# Fitting a minibinder to ribonuclease VapC

This site on the bacterial ribonuclease VapC mixes greasy helical surfaces with charged side chains and exposed backbone. A binder has to cover the hydrocarbon without leaving polar groups cut off from both water and a partner.

The target sequence: MSKAIVDTNILIRLIVQDDDLKKRACEKLLEKAKRHEVILYVLPVTILEIVWIMEKYYRLDKKSIKGFVVALLNTPDLKVEMEDVFRSAIEVYAEKNIKFADAVIAYWGMDKGLTAIYTYDERDFKRIEGLEVRKP

The starting minibinder, 94 residues long: GKNMSKKQKQIIIAAALFFQAQVPLGESEEEFYKEFKKFAKNNPAFKHMSDEEIDKLAKKLSKVFEENKDKLKGMSLFEIVDFIKKLVKKVILQ

Co-folded model of the target and the binder:
Amino acid sequence: MSKAIVDTNILIRLIVQDDDLKKRACEKLLEKAKRHEVILYVLPVTILEIVWIMEKYYRLDKKSIKGFVVALLNTPDLKVEMEDVFRSAIEVYAEKNIKFADAVIAYWGMDKGLTAIYTYDERDFKRIEGLEVRKP
Amino acid sequence: GKNMSKKQKQIIIAAALFFQAQVPLGESEEEFYKEFKKFAKNNPAFKHMSDEEIDKLAKKLSKVFEENKDKLKGMSLFEIVDFIKKLVKKVILQ
Repeated sequence: MSKAIVDTNILIRLIVQDDDLKKRACEKLLEKAKRHEVILYVLPVTILEIVWIMEKYYRLDKKSIKGFVVALLNTPDLKVEMEDVFRSAIEVYAEKNIKFADAVIAYWGMDKGLTAIYTYDERDFKRIEGLEVRKP
Repeated sequence: GKNMSKKQKQIIIAAALFFQAQVPLGESEEEFYKEFKKFAKNNPAFKHMSDEEIDKLAKKLSKVFEENKDKLKGMSLFEIVDFIKKLVKKVILQ
């Protein structure tokens, strides 16, 4: 069983493109994953890029972006690295007025046992429970 | 119609992304309708539609959402988006 990375443009083609040849090839790749012929990994940067695209290009609101990311995390054909971090981050992102990247930083740090952060972006990080915010 | 197809494609994609996002949230038909109108009024894909046109689209899409949400439960994200793009296309082009 092989292992591979799936990048942003594969996921975006599956969602938004109508190019039958390339999209069909991506669908066949997902079928291989469904049959356990390959394990497809989605790395953390790809999740950040997808959220950015949904925010800036498609102008989805935070609640809708939560719905989209939850669906992506629940996709059995994809192994999303640090899934629990992203589940926590997307909840806080949707419920509070903070940037997704800041939520990811906070929950990734706390997953590593890091409970203090040095930042000038105090407002966002103070909205996250369990994290001590410090200025230099 | 290729110019029309480009503008319609943007509307279909934006509507399909919104629609799919409501599936895991478990939104009711009424919540879908309200939230879609808010989304469309603030989204460039719909900038040439009147409030009345947006309202009619929201009503049609919310009914389609309610009628299909149990069927969508067993589908992957990508299967749902493809299915929804076809449904939204029918609604917009009729």

All structures and binding outcomes here are computed predictions, not measurements. Each mutant makes substitutions in the current lead, the best binder so far, which is initially the starting design.

## The polar rim and the hydrophobic center

The first mutant is Asn43Asp/Asp82His. Binder loop residue Asn43 hydrogen-bonds to the backbone of target Tyr58, while Asp82, on binder helix 4, forms a salt bridge with target Lys23 close to target Glu27. Computed binding drops sharply, with no reliable placement of the binder. Aspartate lacks asparagine's hydrogen-bond donor, which may matter, but either substitution could be responsible.

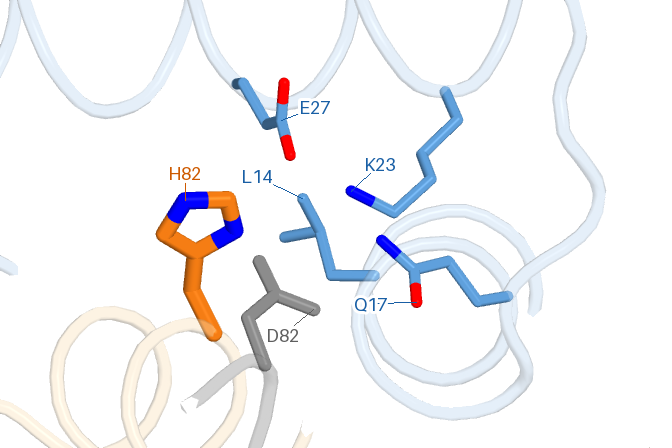
Asp82His near target Lys23 and Glu27, with the old side chain gray, the new one orange and target residues blue. Here and below, any dashes link polar atoms that lie close in one sampled model; some don't hold up in repeat predictions, and the text doesn't count them.

Leu17Tyr/Ala21Ile/Leu77Ala alters two binder helices. On helix 1, Leu17 touches target Ile15, Met54, Tyr58 and Leu60, and binder Ala21 meets target Ser64. On helix 4, Leu77 covers target Phe68, Ala71 and Leu72. Predicted binding is far weaker, and no convincing complex forms. Crowding at the first two positions and lost packing at the third are plausible causes.

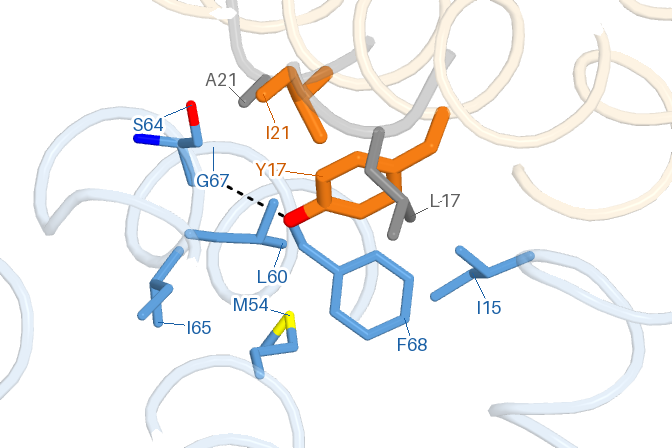
Leu17Tyr and Ala21Ile among target Ile15, Met54, Leu60 and Ser64.

Gln20Asp changes a helix 1 residue that only grazes target Gly67, Phe68 and Ala71. The mutant underperforms badly in silico and finds no dependable pose. A carboxylate is probably costly to bury against this uncharged patch.

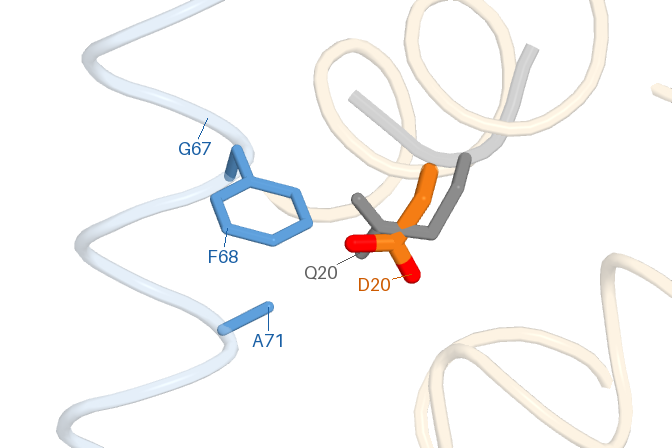
Gln20Asp, overlaid on the earlier design's pose, beside target Gly67, Phe68 and Ala71.

Pro44Leu/Lys85Glu replaces a loop proline resting against target Arg59 and a helix 4 lysine that hydrogen-bonds to the backbone of target Ile15. The pair is computed to be highly unfavorable, leaving the binding mode uncertain. Glutamate cannot donate the lysine's hydrogen bond, though a loosened loop could also contribute.

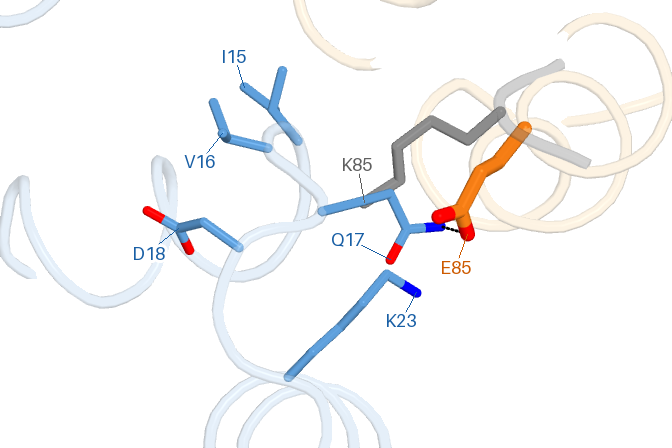
Lys85Glu with target Ile15, Val16, Gln17, Asp18 and Lys23.

Glu35Asn/Asn43Phe removes a helix 2 charge near target Asp61, along with the amide bonded to the backbone of target Tyr58. Computed binding falls steeply, and no trustworthy interface emerges. Any relief of repulsion may be outweighed by a bulky ring that cannot replace the hydrogen bond.

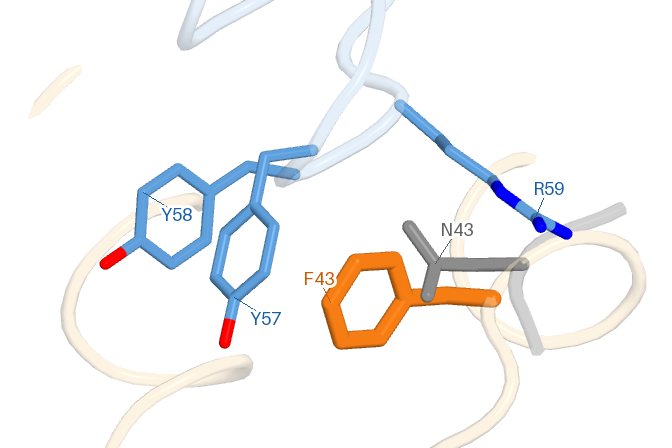
Asn43Phe next to target Tyr57, Tyr58 and Arg59.

In Gln20Met/Phe39Ser/Asp82Ser, the outgoing residues respectively brush target Phe68, cover target Leu60 from helix 2, and pair with target Lys23. Predicted binding is weaker. Binder Met20 settles against target Phe68 and binder Ser82 hydrogen-bonds to target Glu27, but binder Ser39 makes no lasting contact. Losing the aromatic cover may cost more than the new contacts repay.

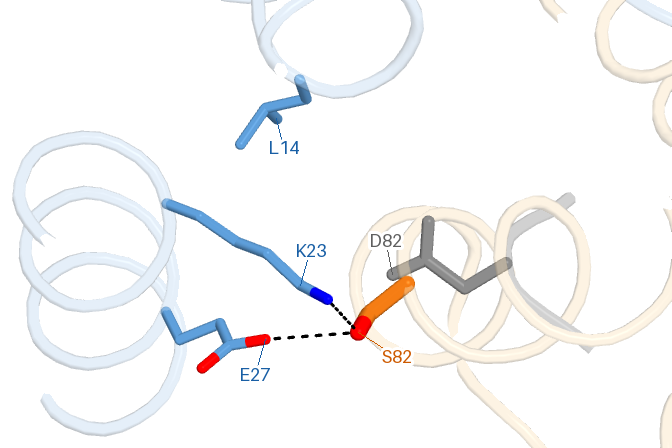
Asp82Ser with target Leu14, Lys23 and Glu27.

## The leucine-rich pocket and the helix 1 face

Gln20Phe/Phe78Lys/Lys85Tyr changes the lightly engaged glutamine, the backbone-bonding lysine and helix 4's Phe78, which sits in a pocket of target Leu11, Leu14, Ile15, Leu30 and Leu78. In silico, it underperforms by a wide margin and has no settled pose. A charge in that oily pocket is a likely culprit, though it is not tested alone.

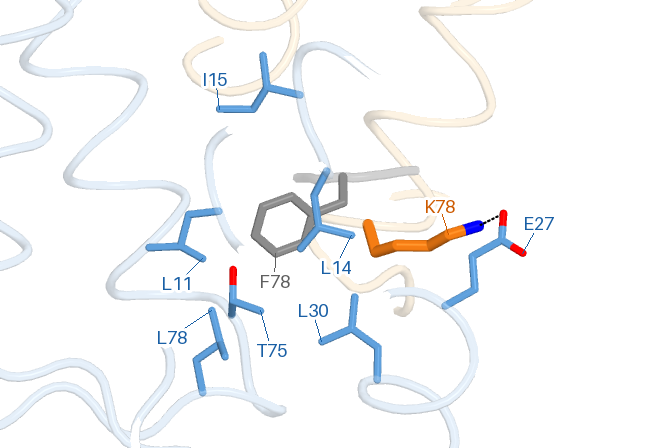
Phe78Lys amid target Leu11, Leu14, Ile15, Leu30 and Leu78.

Glu27Tyr/Phe78Tyr replaces a binder loop glutamate paired with target Lys63 and adds a hydroxyl to the pocket ring. Computed binding goes down. Binder Tyr27 only skims target Lys63, and binder Tyr78 retains packing with just Leu14 and Leu30 of the target. Both the lost salt bridge and the more polar ring could hurt.

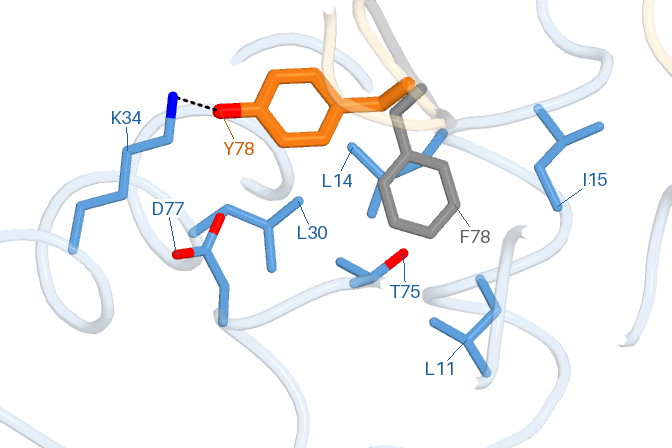
Phe78Tyr with target Leu11, Leu14, Ile15 and Leu30.

Leu17Asn puts an amide where leucine contacts target Ile15, Met54, Tyr58 and Leu60. The substitution is computed to be unfavorable. The asparagine instead bonds to the backbone of target Gln17 and touches target Phe68, while binder Leu77 loses its packing. A hydrogen bond seems poor compensation for this hydrophobic anchor.

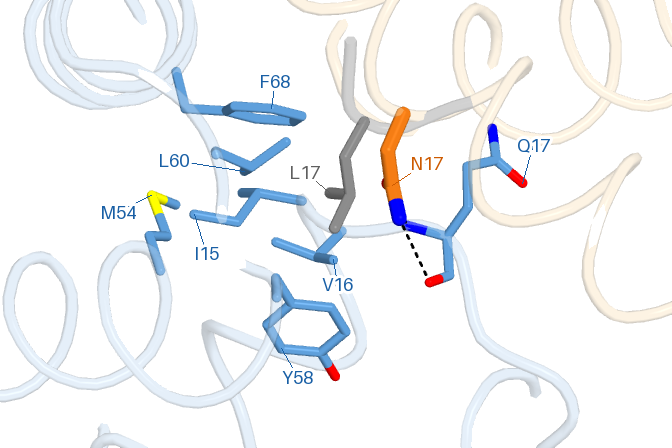
Leu17Asn among target Ile15, Gln17, Met54, Tyr58, Leu60 and Phe68.

Ala21Pro/Phe39Tyr alters the residues lying against target Ser64 and Leu60, respectively. Predicted binding is much weaker, with no credible docking. Proline may disrupt helix 1, although the added hydroxyl cannot be excluded. The starting design is still the current lead.

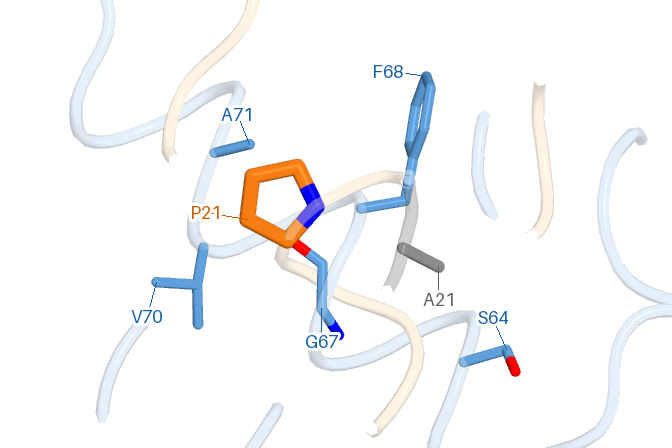
Ala21Pro, overlaid on the earlier design's pose, near target Ser64, Gly67 and Phe68.

Phe78Trp/Val81Ala enlarges the pocket ring and trims a helix 4 neighbor that touches target Ile15. Computed binding goes up, and this mutant becomes the current lead. Binder Trp78 keeps the pocket contacts, reaches target Thr75 and hydrogen-bonds to target Asp77. Binder Ala81 still meets target Ile15, whose backbone gains a bond from binder Gln20, although binder Glu79 loses its salt bridge to target Lys34. The smaller neighbor may make room for the larger ring, but their contributions are not separated.

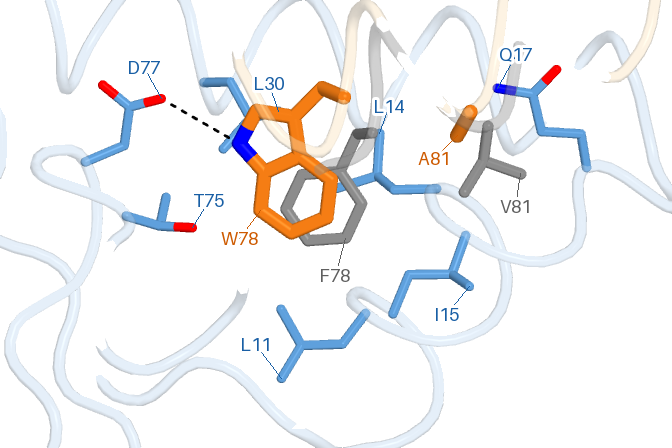
Phe78Trp/Val81Ala with target Leu14, Ile15, Leu30, Thr75 and Asp77.

## The charged flank and the backbone contacts

Asp82Lys reverses the charge that pairs with target Lys23 and lies near target Glu27. It outperforms the current lead in silico and is carried forward. The lysine forms a salt bridge with target Glu27, despite nearby target Arg24. Binder Ala81 also gains contact with target Gln17, and binder Lys85 bonds to the backbone of target Val16. Turning the glutamate's repulsion into attraction probably helps seat helix 4.

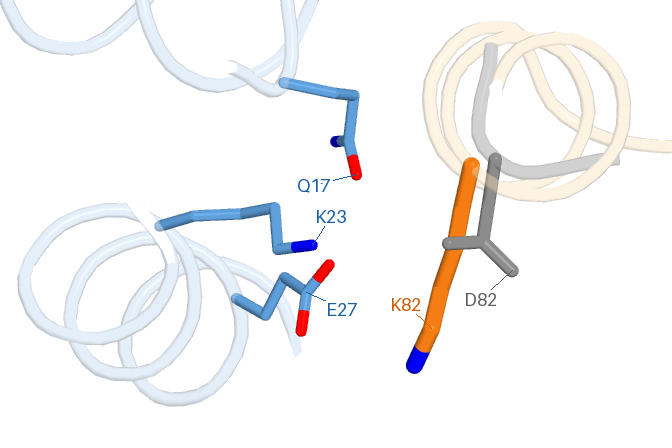
Asp82Lys beside target Gln17, Lys23 and Glu27.

Ala21Gly/Glu30Lys/Asn43His changes an alanine now touching target Ser64 and Phe68, a helix 2 glutamate with no stable target contact, and the asparagine bonded to target Tyr58. Predicted binding is stronger, so all three join the current lead. Binder His43 preserves the backbone hydrogen bond and adds packing against target Arg59. On the binder, Gly21 makes only glancing contacts, Lys30 remains unengaged, and Phe18 now meets target Asp61. Histidine's double role is an appealing explanation, but no substitution can take sole credit.

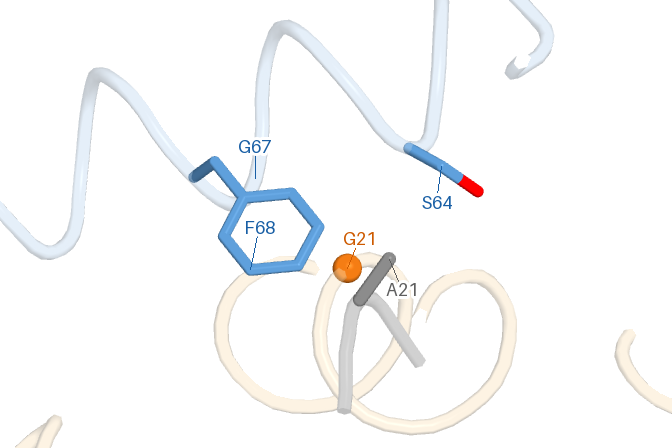
Ala21Gly facing target Ser64, Gly67 and Phe68.

Trp78Phe/Lys85Arg restores the original pocket ring and replaces the lysine now bonded to the backbone of target Val16 and Gln17. Computed binding is essentially unchanged, and the current lead stays. Arginine keeps those bonds, while phenylalanine fills the pocket without reaching target Thr75. Both exchanges appear tolerated, unless their effects cancel, so tryptophan may not be essential.

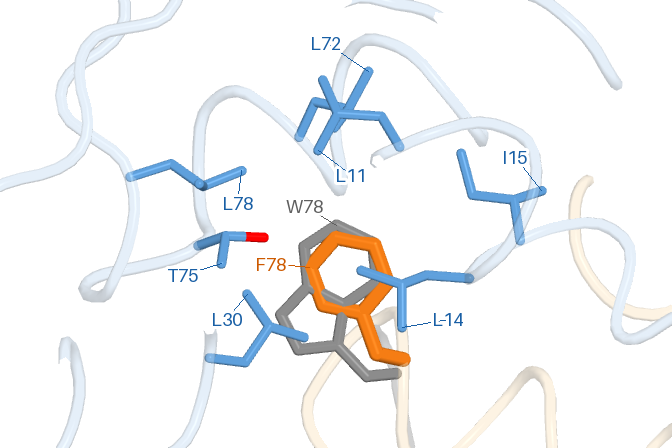
Trp78Phe among target Leu11, Leu14, Ile15, Leu30, Thr75 and Leu78.

## The target's Tyr58 to Gly67 stretch

Gln22Val/Leu25Gln changes two helix 1 residues: the glutamine hydrogen-bonds to target Ser64, and the leucine lies across target Lys63, Lys66 and Gly67. This mutant underperforms in silico. Binder Val22 has no persistent partner, while binder Gln25 touches target Lys63 and bonds to its backbone. The lost serine bond and narrower packing may both contribute.

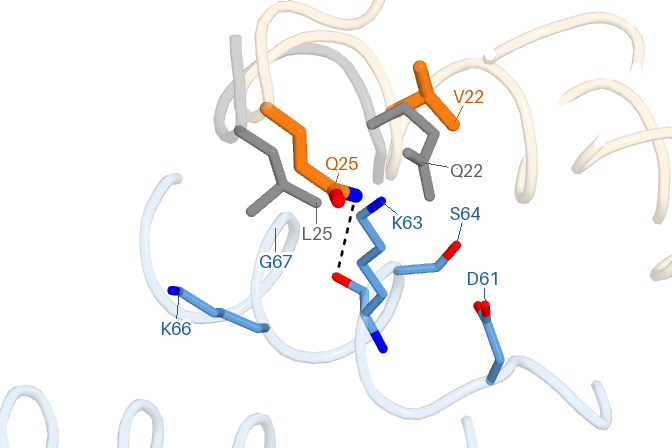
Gln22Val/Leu25Gln along target Lys63, Ser64, Lys66 and Gly67.

Phe18Ser/His43Asp replaces the helix 1 ring against target Asp61 and the histidine engaging target Tyr58 and Arg59. Computed binding plunges, and the binder cannot be placed with confidence. As before, aspartate at binder position 43 may fail for lack of a donor, but the missing ring could matter too.

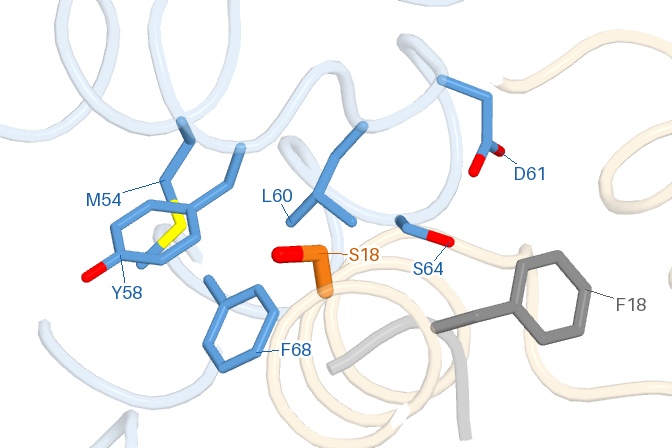
Phe18Ser, overlaid on the earlier design's pose, near target Leu60, Asp61 and Ser64.

## What VapC wants from a binder

The best design overall is Ala21Gly/Glu30Lys/Asn43His/Phe78Trp/Val81Ala/Asp82Lys. Its predicted binding is far stronger than the starting design's, and its interface is modelled with confidence.

Its sequence: GKNMSKKQKQIIIAAALFFQGQVPLGESEKEFYKEFKKFAKNHPAFKHMSDEEIDKLAKKLSKVFEENKDKLKGMSLWEIAKFIKKLVKKVILQ

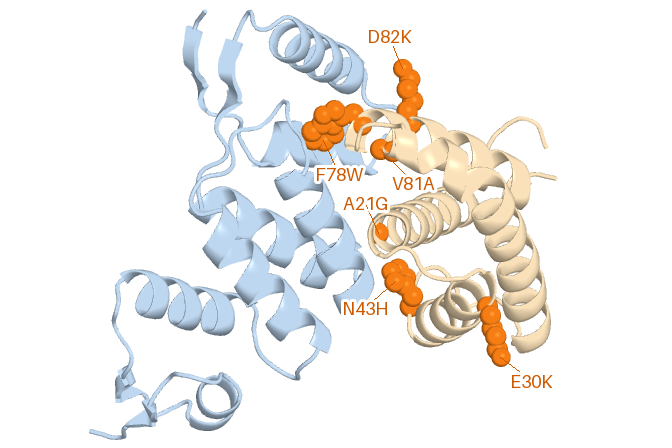
The final complex, with the target pale blue, the binder pale orange and side chains that differ from the start as orange spheres.

The predictions favor a hydrophobic center, with leucine at binder position 17 against target Ile15, Tyr58 and Leu60, and tryptophan or phenylalanine at binder position 78 in the leucine-rich pocket. Binder Phe18, Leu25, Phe39 and Leu77 extend the packing. Small residues at binder positions 21 and 81 fit, though they are tested only alongside other changes.

Around that center, the predictions favor hydrogen-bond donors facing the target's backbone: glutamine at binder position 20, histidine or asparagine at 43, and lysine or arginine at 85. Binder Gln22 partners target Ser64, and binder Lys82, paired with target Glu27, gives the one predicted gain traced to a single substitution.

The clearest things to avoid in the binder are aspartate at 20 and asparagine at 17, each computed to be unfavorable alone. Combined mutants also argue, less directly, against lysine or tyrosine at 78, proline or bulk at 21, and side chains that cannot donate a hydrogen bond at 43 or 85.